# Fitting a minibinder to peptidoglycan-associated lipoprotein

How does a small helical protein grip a surface where greasy side chains sit among acidic and polar ones? Covering the greasy parts pays, but each polar group pulled away from water needs a new partner. This site on bacterial peptidoglycan-associated lipoprotein poses that problem for a 74-residue minibinder. All structures and binding effects here are computed rather than measured.

Target sequence: MQGYLQNEIGDRVYFETNKHNINSAAAFILESQANWLNSTPGFQIIIEGHCDERGTREYNLALGERRANSVKEFLVSLGVDSGRITTISYGKERPAADGSTSESWAENRRSVTVVGSE

Starting binder: LYFIMRFLYRAVKRANPEGLKELLKMVNEMMKEARKFIEENEKSSDEEIKKIVEDAETFLNFLRQLRHMIRLKQ

Predicted starting complex, target first:
Amino acid sequence: MQGYLQNEIGDRVYFETNKHNINSAAAFILESQANWLNSTPGFQIIIEGHCDERGTREYNLALGERRANSVKEFLVSLGVDSGRITTISYGKERPAADGSTSESWAENRRSVTVVGSE
Amino acid sequence: LYFIMRFLYRAVKRANPEGLKELLKMVNEMMKEARKFIEENEKSSDEEIKKIVEDAETFLNFLRQLRHMIRLKQ
């Protein structure tokens, strides 16, 4: 299930600096995720919120939580049962890209959908 | 923008290995062009240019999503 999500649907969406809103690129992917989730009941997902390195750990923990919640709210608005969704924030502690470049920061400003236990 | 995203998304899902290599090249070039446009225009006070920059930023994020998917399929 995680492989299908990653390869055929898309497991992550990206955010602008200091933002947690769902832009049209994110919405495009999350609509596909919602369609899959609604057609495939019986498992849980975890929505991870992530940030780039800038700012305090506490600030980024909160921003990551807002990003994960924005994704959850969007999926729920598309019919996904809220009971299937757990959110977690990693703040800046789990970078996808190392380095202090604008591109590395953009890679890190993300939400990742993870298939949980069945 | 929606039609272009839909076209590219379907292309990535349907591509064979040679097609994925070509799509990755195209996505990387489009990302480079989008980044250049954003850098050249991000401080503009013109409201029309500001909207175009926002669209470019959105498209860049979509291309980043596609690139991640392409890399996983290879």
């Amino acid at each position: 299930m995680q492989g299908y999500l990653q390869n055929e649907i898309g497991d992550r969406v990206y955010f602008e600096t200091n933002k947690h809103n769902i832009n049209s690129a994110a919405a495009f992917i999350l609509e596909s995720q919602a369609n899959w989730l609604n057609s495939t009941p019986g498992f849980q997902i975890i929505i991870e919120g992530h940030c780039d390195e800038r700012g305090t750990r506490e600030y980024n923990l909160a921003l990551g939580e807002r990003r994960a919640n924005s994704v959850k709210e969007f999926l729920v608005s598309l019919g996904v049962d809220s009971g299937r969704i757990t959110t977690i924030s990693y703040g800046k502690e789990r970078p996808a890209a190392d380095g202090s470049t604008s591109e590395s920061w953009a890679e890190n400003r993300r939400s990742v959908t993870v298939v949980g236990s069945e | 923008l929606y039609f272009i995203m839909r076209f590219l998304y379907r292309a990535v899902k349907r591509a064979n290995p040679e097609g994925l290599k070509e799509l990755l090249k195209m996505v990387n070039e489009m990302m480079k062009e989008a980044r250049k446009f954003i850098e050249e225009n991000e401080k503009s006070s013109d409201e029309e240019i500001k909207k175009i920059v926002e669209d470019a930023e959105t498209f860049l994020n979509f291309l980043r999503q596609l690139r991640h998917m392409i890399r996983l399929k290879q």

Each candidate mutates the best binder so far, called the reference, and is compared with it.

## 1. Y9V

Tyr9, in the binder's first helix, packs against target Ile9, Phe28 and Ile29 and hydrogen-bonds to the target backbone at Glu8 and Ile9. For binding, Y9V is predicted to be harmful. No reliable pose emerges, plausibly because valine lacks tyrosine's reach and hydroxyl.

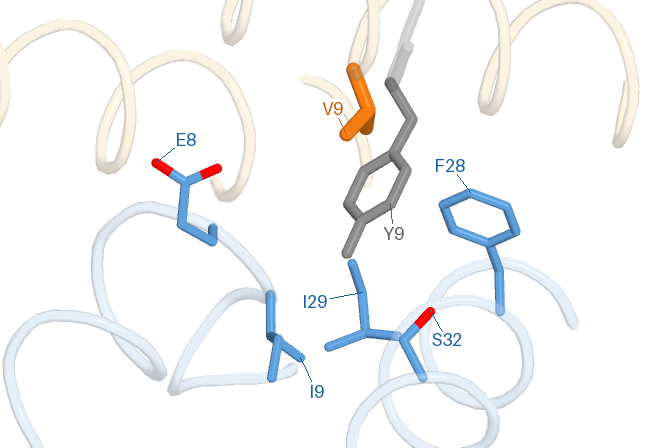
Y9V near target Glu8, Ile9 and Phe28, with the old side chain gray, the new orange and target residues blue. In every panel, a dashed line is a polar contact in that particular model; the description keeps to bonds found in a majority of the models.

## 2. F62W and H68L

In the binder's third helix, Phe62 rests on target Phe28, and His68 hydrogen-bonds to target Arg12. With F62W and H68L, the modelled association seems to deteriorate sharply. The binder's placement becomes uncertain; crowding by tryptophan or the missing hydrogen bond could be responsible.

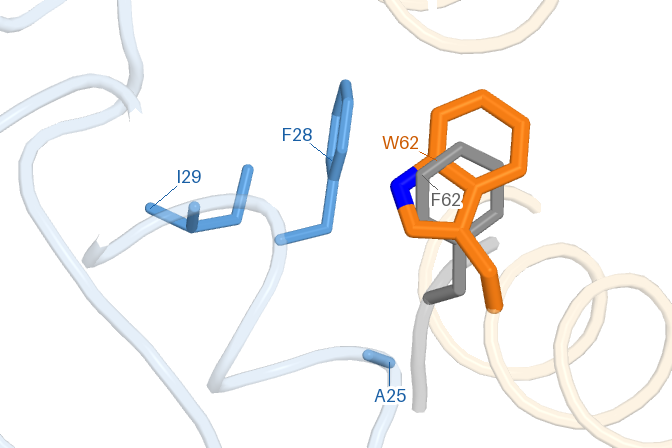
F62W beside target Ala25, Phe28 and Ile29.

## 3. R67V and M69L

Binder Arg67 forms a salt bridge with target Glu107, while binder Met69 lies along target Glu8, Ile9 and Gly10. Once R67V and M69L are introduced, predicted binding becomes weaker. There is no dependable pose, though losing arginine's charge may contribute.

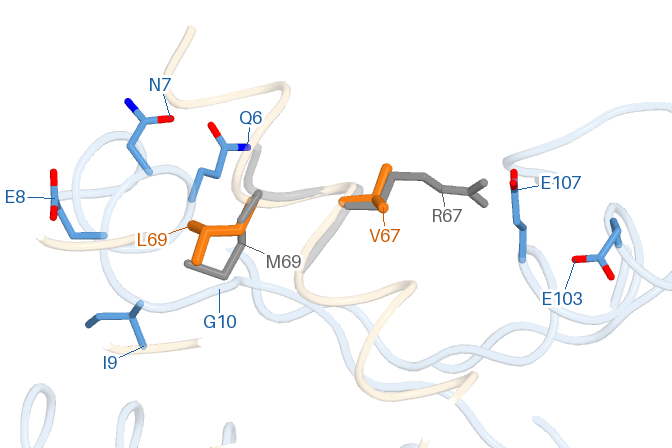
R67V and M69L with target Glu8, Ile9, Gly10 and Glu107.

## 4. N61V

Binder Asn61 touches target Tyr14 and hydrogen-bonds to target Glu16. The prediction is that N61V probably impairs binding severely. The complex is poorly defined, but valine's side chain cannot hydrogen-bond, suggesting that this spot needs a polar partner.

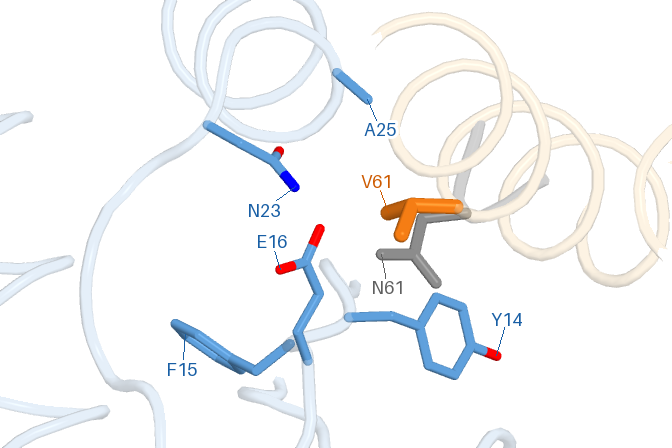
N61V among target Tyr14, Glu16 and Asn23.

## 5. E57K and R64E

Binder Glu57 sits near the like-charged target Glu16, and binder Arg64 lies against target Tyr14, Ala106 and Glu107. Together, E57K and R64E make computed binding much weaker. No convincing arrangement appears, perhaps because target Glu107 repels the new glutamate.

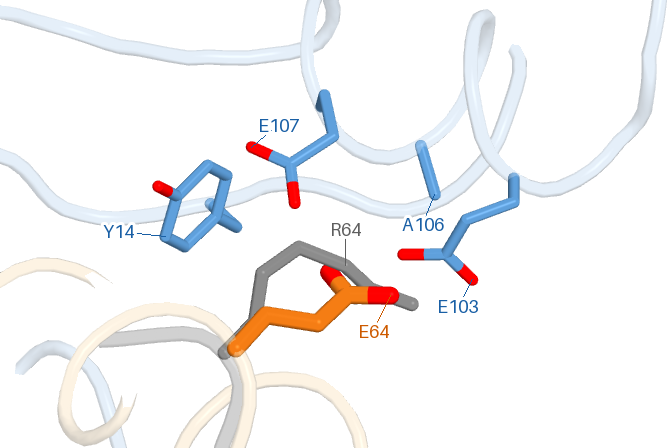
R64E, laid onto the reference pose, near target Tyr14 and Glu107.

## 6. Q65Y and H68W

Binder Gln65 nestles against target Val13 and Tyr14, and binder His68 engages target Arg12. For binding, Q65Y with H68W is predicted to be very harmful. The candidate cannot be placed reliably, and either enlarged side chain may be too bulky.

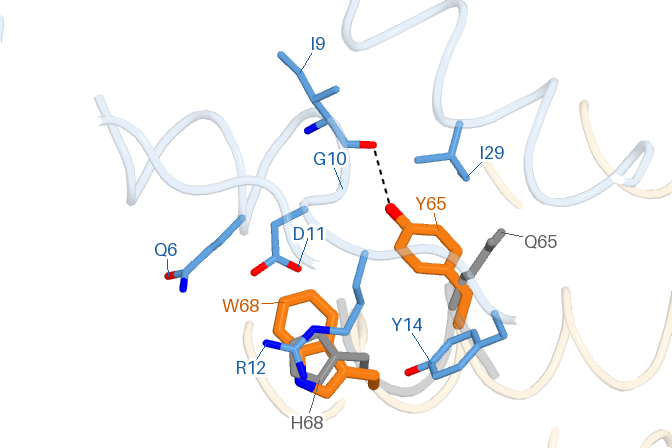
Q65Y and H68W near target Arg12, Tyr14 and Ile29.

## 7. Q65M and M69G

These mutations replace binder Gln65, beside target Val13 and Tyr14, and binder Met69, along target Glu8 to Gly10. With both, the modelled association seems to hold, and the reference stays.

Binder Met65 touches target Tyr14 and Ile29, while the glycine makes no lasting contact. Binder Lys73 trades its bridge to target Glu8 for a hydrogen bond to target Asn7's backbone. The original methionine appears dispensable, unless these contacts compensate.

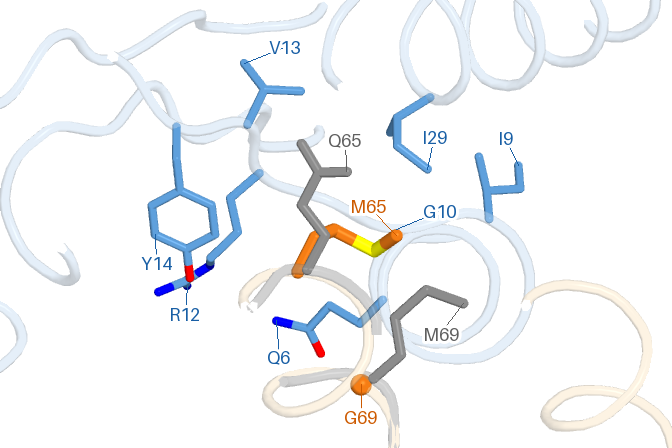
Q65M and M69G with target Gly10, Tyr14 and Ile29.

## 8. R64F and K73H

Binder Arg64 contacts target Tyr14, Ala106 and Glu107; binder Lys73 touches target Asn7 and pairs with target Glu8. Once R64F and K73H are introduced, the design becomes a weaker binder in the prediction. Its pose is unresolved, but removing two positive charges near acidic residues may cost attraction.

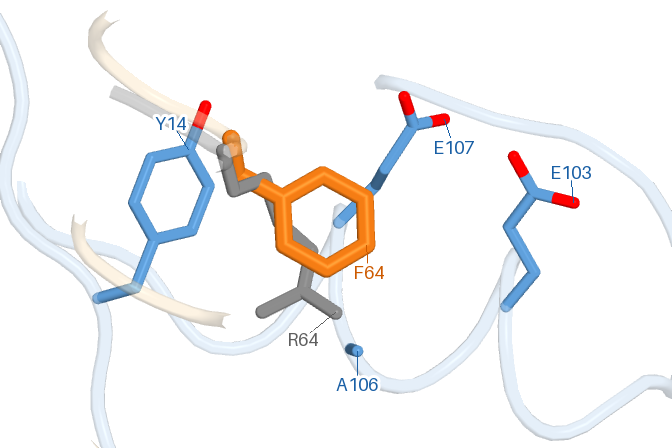
R64F beside target Tyr14, Ala106 and Glu107.

## 9. K73Q

Here binder Lys73, the partner of target Glu8, changes alone. K73Q probably impairs binding, according to the model. Glutamine still touches target Asn7 but cannot form the salt bridge, which suggests that the charge matters.

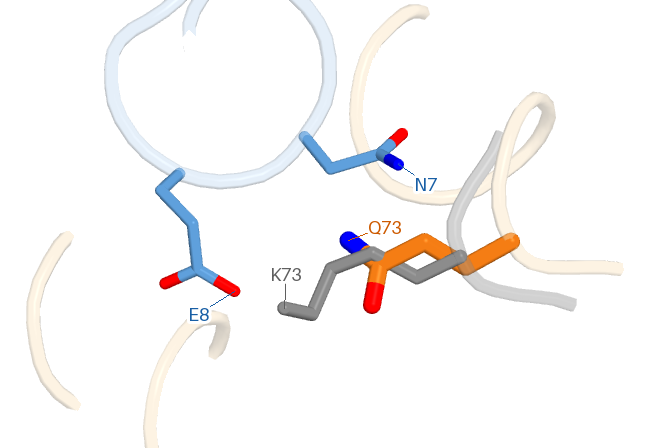
K73Q next to target Asn7 and Glu8.

## 10. E57K and R67P

Binder Glu57 neighbours target Glu16, and binder Arg67 pairs with target Glu107. E57K and R67P make predicted binding far weaker. No trustworthy pose remains. Proline removes a charge and tends to disrupt helices, so it is a reasonable suspect, though its effect is not isolated.

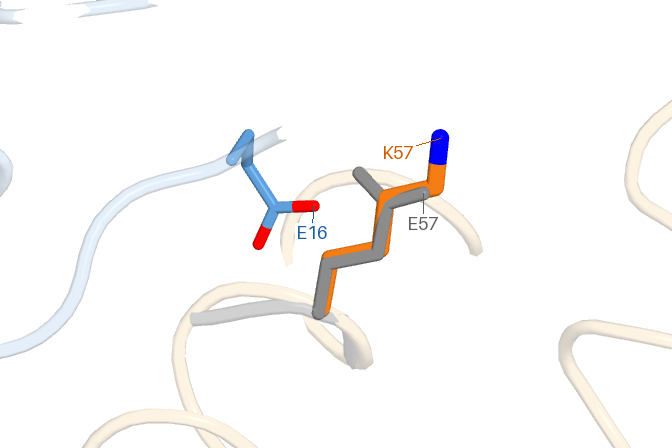
E57K near target Glu16.

## 11. R64Y and M69I

In the starting binder, still the reference, Arg64 meets target Tyr14, Ala106 and Glu107, and Met69 spans target Glu8 to Gly10. For binding, R64Y with M69I is predicted to be beneficial, and both carry forward.

Binder Tyr64 keeps arginine's neighbours and adds target Glu103, while binder Ile69 touches only target Gly10. Binder Gln65 gains a hydrogen bond to target Ala25's backbone. The helix may seat better, but neither mutation can take the credit alone.

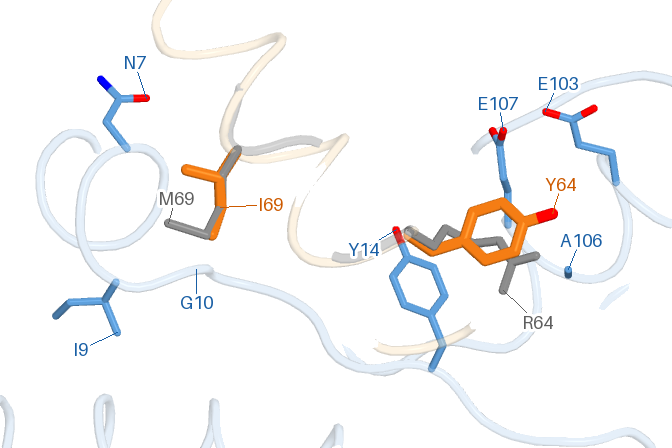
R64Y and M69I with target Gly10, Tyr14, Glu103 and Glu107.

## 12. L72S

Near the binder's C-terminus, Leu72 leans on target Gln6. With L72S, the computed association seems to improve, and serine joins the reference. It contacts target Gln6 and Asn7, while binder His68 gains a hydrogen bond to target Asp11. A small hydroxyl-bearing side chain likely suits this polar edge better than leucine.

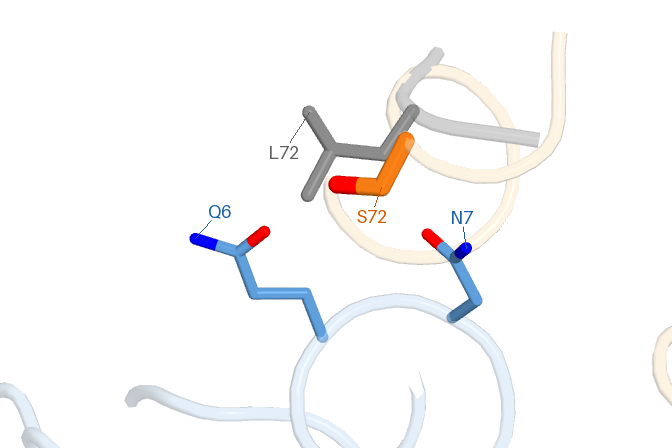
L72S beside target Gln6 and Asn7.

## 13. E57K and N61H

Binder Glu57 lies near target Glu16, to which binder Asn61 hydrogen-bonds while touching target Tyr14. Once E57K and N61H are introduced, the design is predicted to become a tighter binder, and both are kept.

Binder His61 packs against target Tyr14, Phe15 and Glu16, hydrogen-bonding to the target's Glu16, Asn23 and Tyr14 backbone. Binder Lys57 only grazes target Glu16. The richer network and relief of charge repulsion could both contribute.

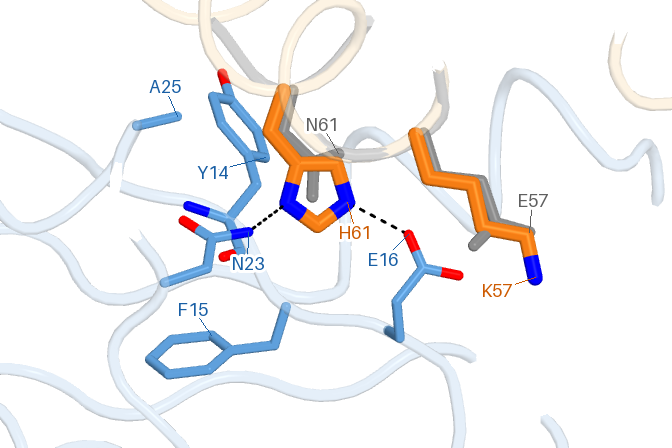
E57K and N61H near target Tyr14, Phe15, Glu16 and Asn23.

## 14. Y9H and S72L

Binder Tyr9 contacts target Glu8, Ile9, Phe28 and Ile29, and binder Ser72 now hydrogen-bonds to the target's Asn7 and Gln6 backbone. In the model, Y9H with S72L probably impairs binding. Histidine keeps tyrosine's backbone bonds but loses target Ile29, and leucine forfeits serine's hydrogen bonds. Candidate 12 suggests that leucine explains at least part of the decline.

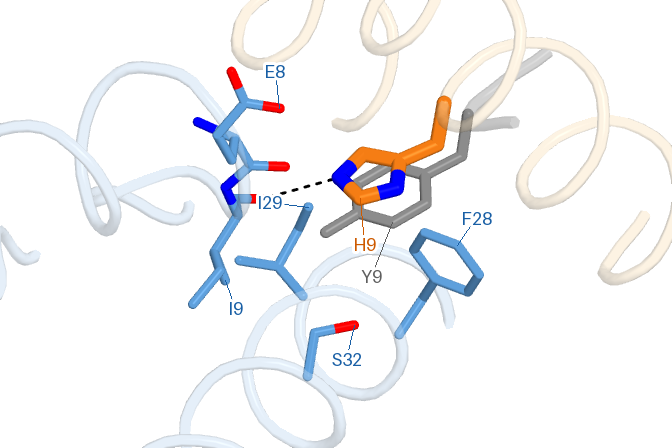
Y9H among target Glu8, Ile9, Phe28 and Ile29.

## 15. K57Y

Binder Lys57 makes only glancing contact with target Glu16. K57Y makes predicted binding weaker. Tyrosine does pack against that glutamate, so complementary charge may be worth more here than added contact.

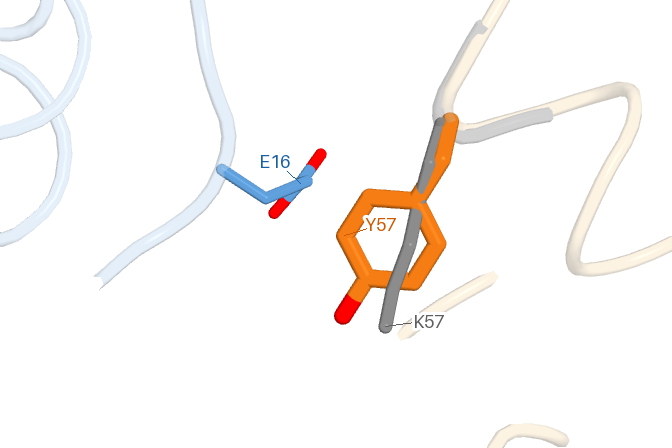
K57Y beside target Glu16.

## 16. T58R and F62M

Binder Thr58 sits against target Ser24 and Ala25, and binder Phe62 against target Phe28. For binding, T58R with F62M is computed to be highly damaging. The binder finds no clear position; arginine may not fit, or methionine may be a poor substitute for the ring.

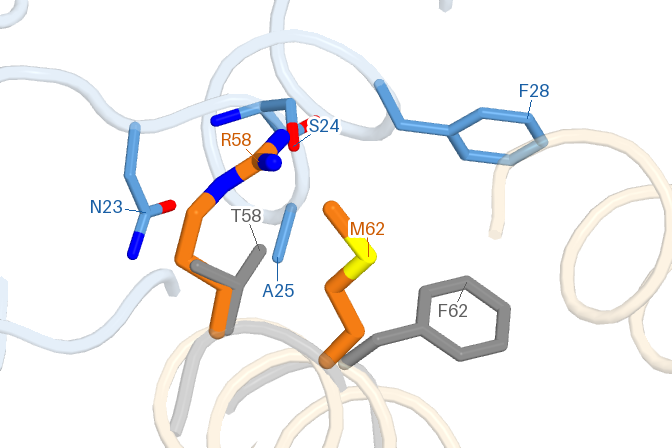
T58R and F62M, laid onto the reference pose, near target Ser24, Ala25 and Phe28.

## 17. E29Q and Y64R

Glu29, in the binder's second helix, has no persistent target contact, while binder Tyr64 covers target Tyr14, Ala106 and Glu107. With E29Q and Y64R, the predicted association seems to hold, leaving the reference unchanged.

The glutamine stays out of contact. Arginine keeps the packing and bridges to target Glu107, but binder His61 loses its hydrogen bonds to target Tyr14 and Asn23. These effects may cancel.

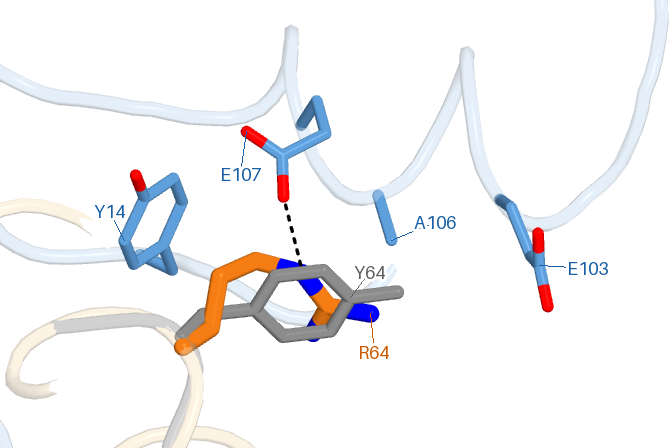
Y64R with target Tyr14, Ala106 and Glu107.

## 18. H61Q and Q65A

Binder His61 hydrogen-bonds to target Tyr14, Glu16 and Asn23. Binder Gln65 touches target Val13, Tyr14 and Ile29 and bonds to target Ala25's backbone. Once H61Q and Q65A are introduced, predicted binding is neither tighter nor weaker, and neither is kept.

Binder Gln61 retains histidine's contacts except the backbone bond, and alanine still reaches target Tyr14 and Ile29. A new hydrogen bond from binder Tyr9 to target Ser32 may offset the losses.

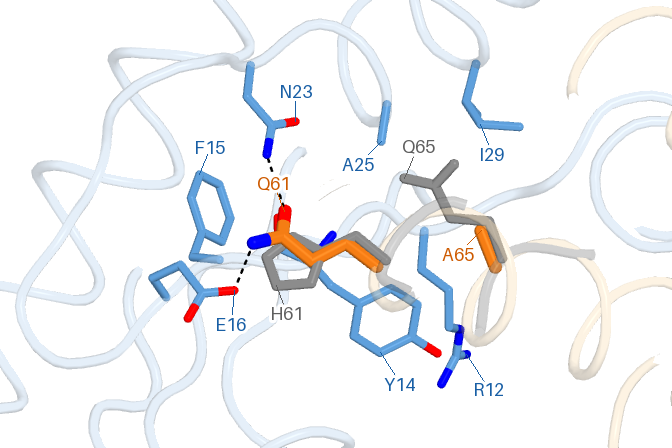
H61Q and Q65A near target Tyr14, Glu16, Asn23 and Ile29.

## What this target wants

The best design is candidate 13, carrying E57K, N61H, R64Y, M69I and L72S. It is predicted to bind far better than the start, with a confidently modelled interface.

Final binder: LYFIMRFLYRAVKRANPEGLKELLKMVNEMMKEARKFIEENEKSSDEEIKKIVEDAKTFLHFLYQLRHIIRSKQ

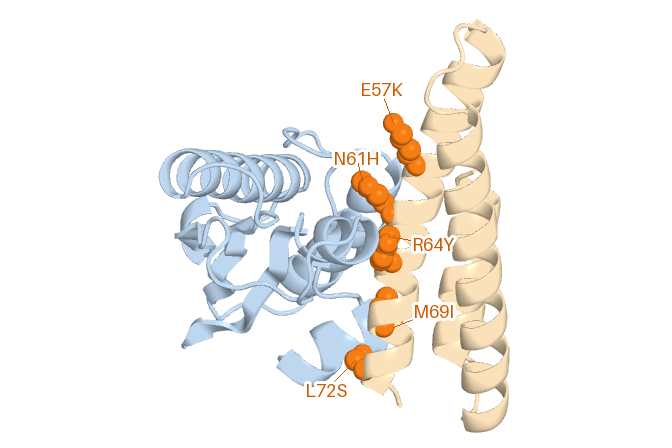
The final complex, with the target pale blue, the binder pale orange and mutated side chains as orange spheres.

The predictions favor an aromatic core, with binder Tyr9 and Phe62 on target Phe28, which the binder's Tyr2, Met5 and Arg6 also contact. Binder position 61 does best with a hydrogen-bonding side chain that reaches target Glu16 and Asn23, as histidine and glutamine do.

Around this core, they favor positive charges at binder positions 57 and 73, and probably 67, near target glutamates, with a small polar serine at 72. In the combinations tried, binder position 64 accepts tyrosine or arginine, 65 accepts glutamine, methionine or alanine, and 69 needs little contact.

The predictions argue against valine at binder positions 9 and 61. Less certainly, because the mutations come in pairs, they also disfavor extra bulk at 58, 62, 65 and 68, an acid at 64, and proline within the third helix.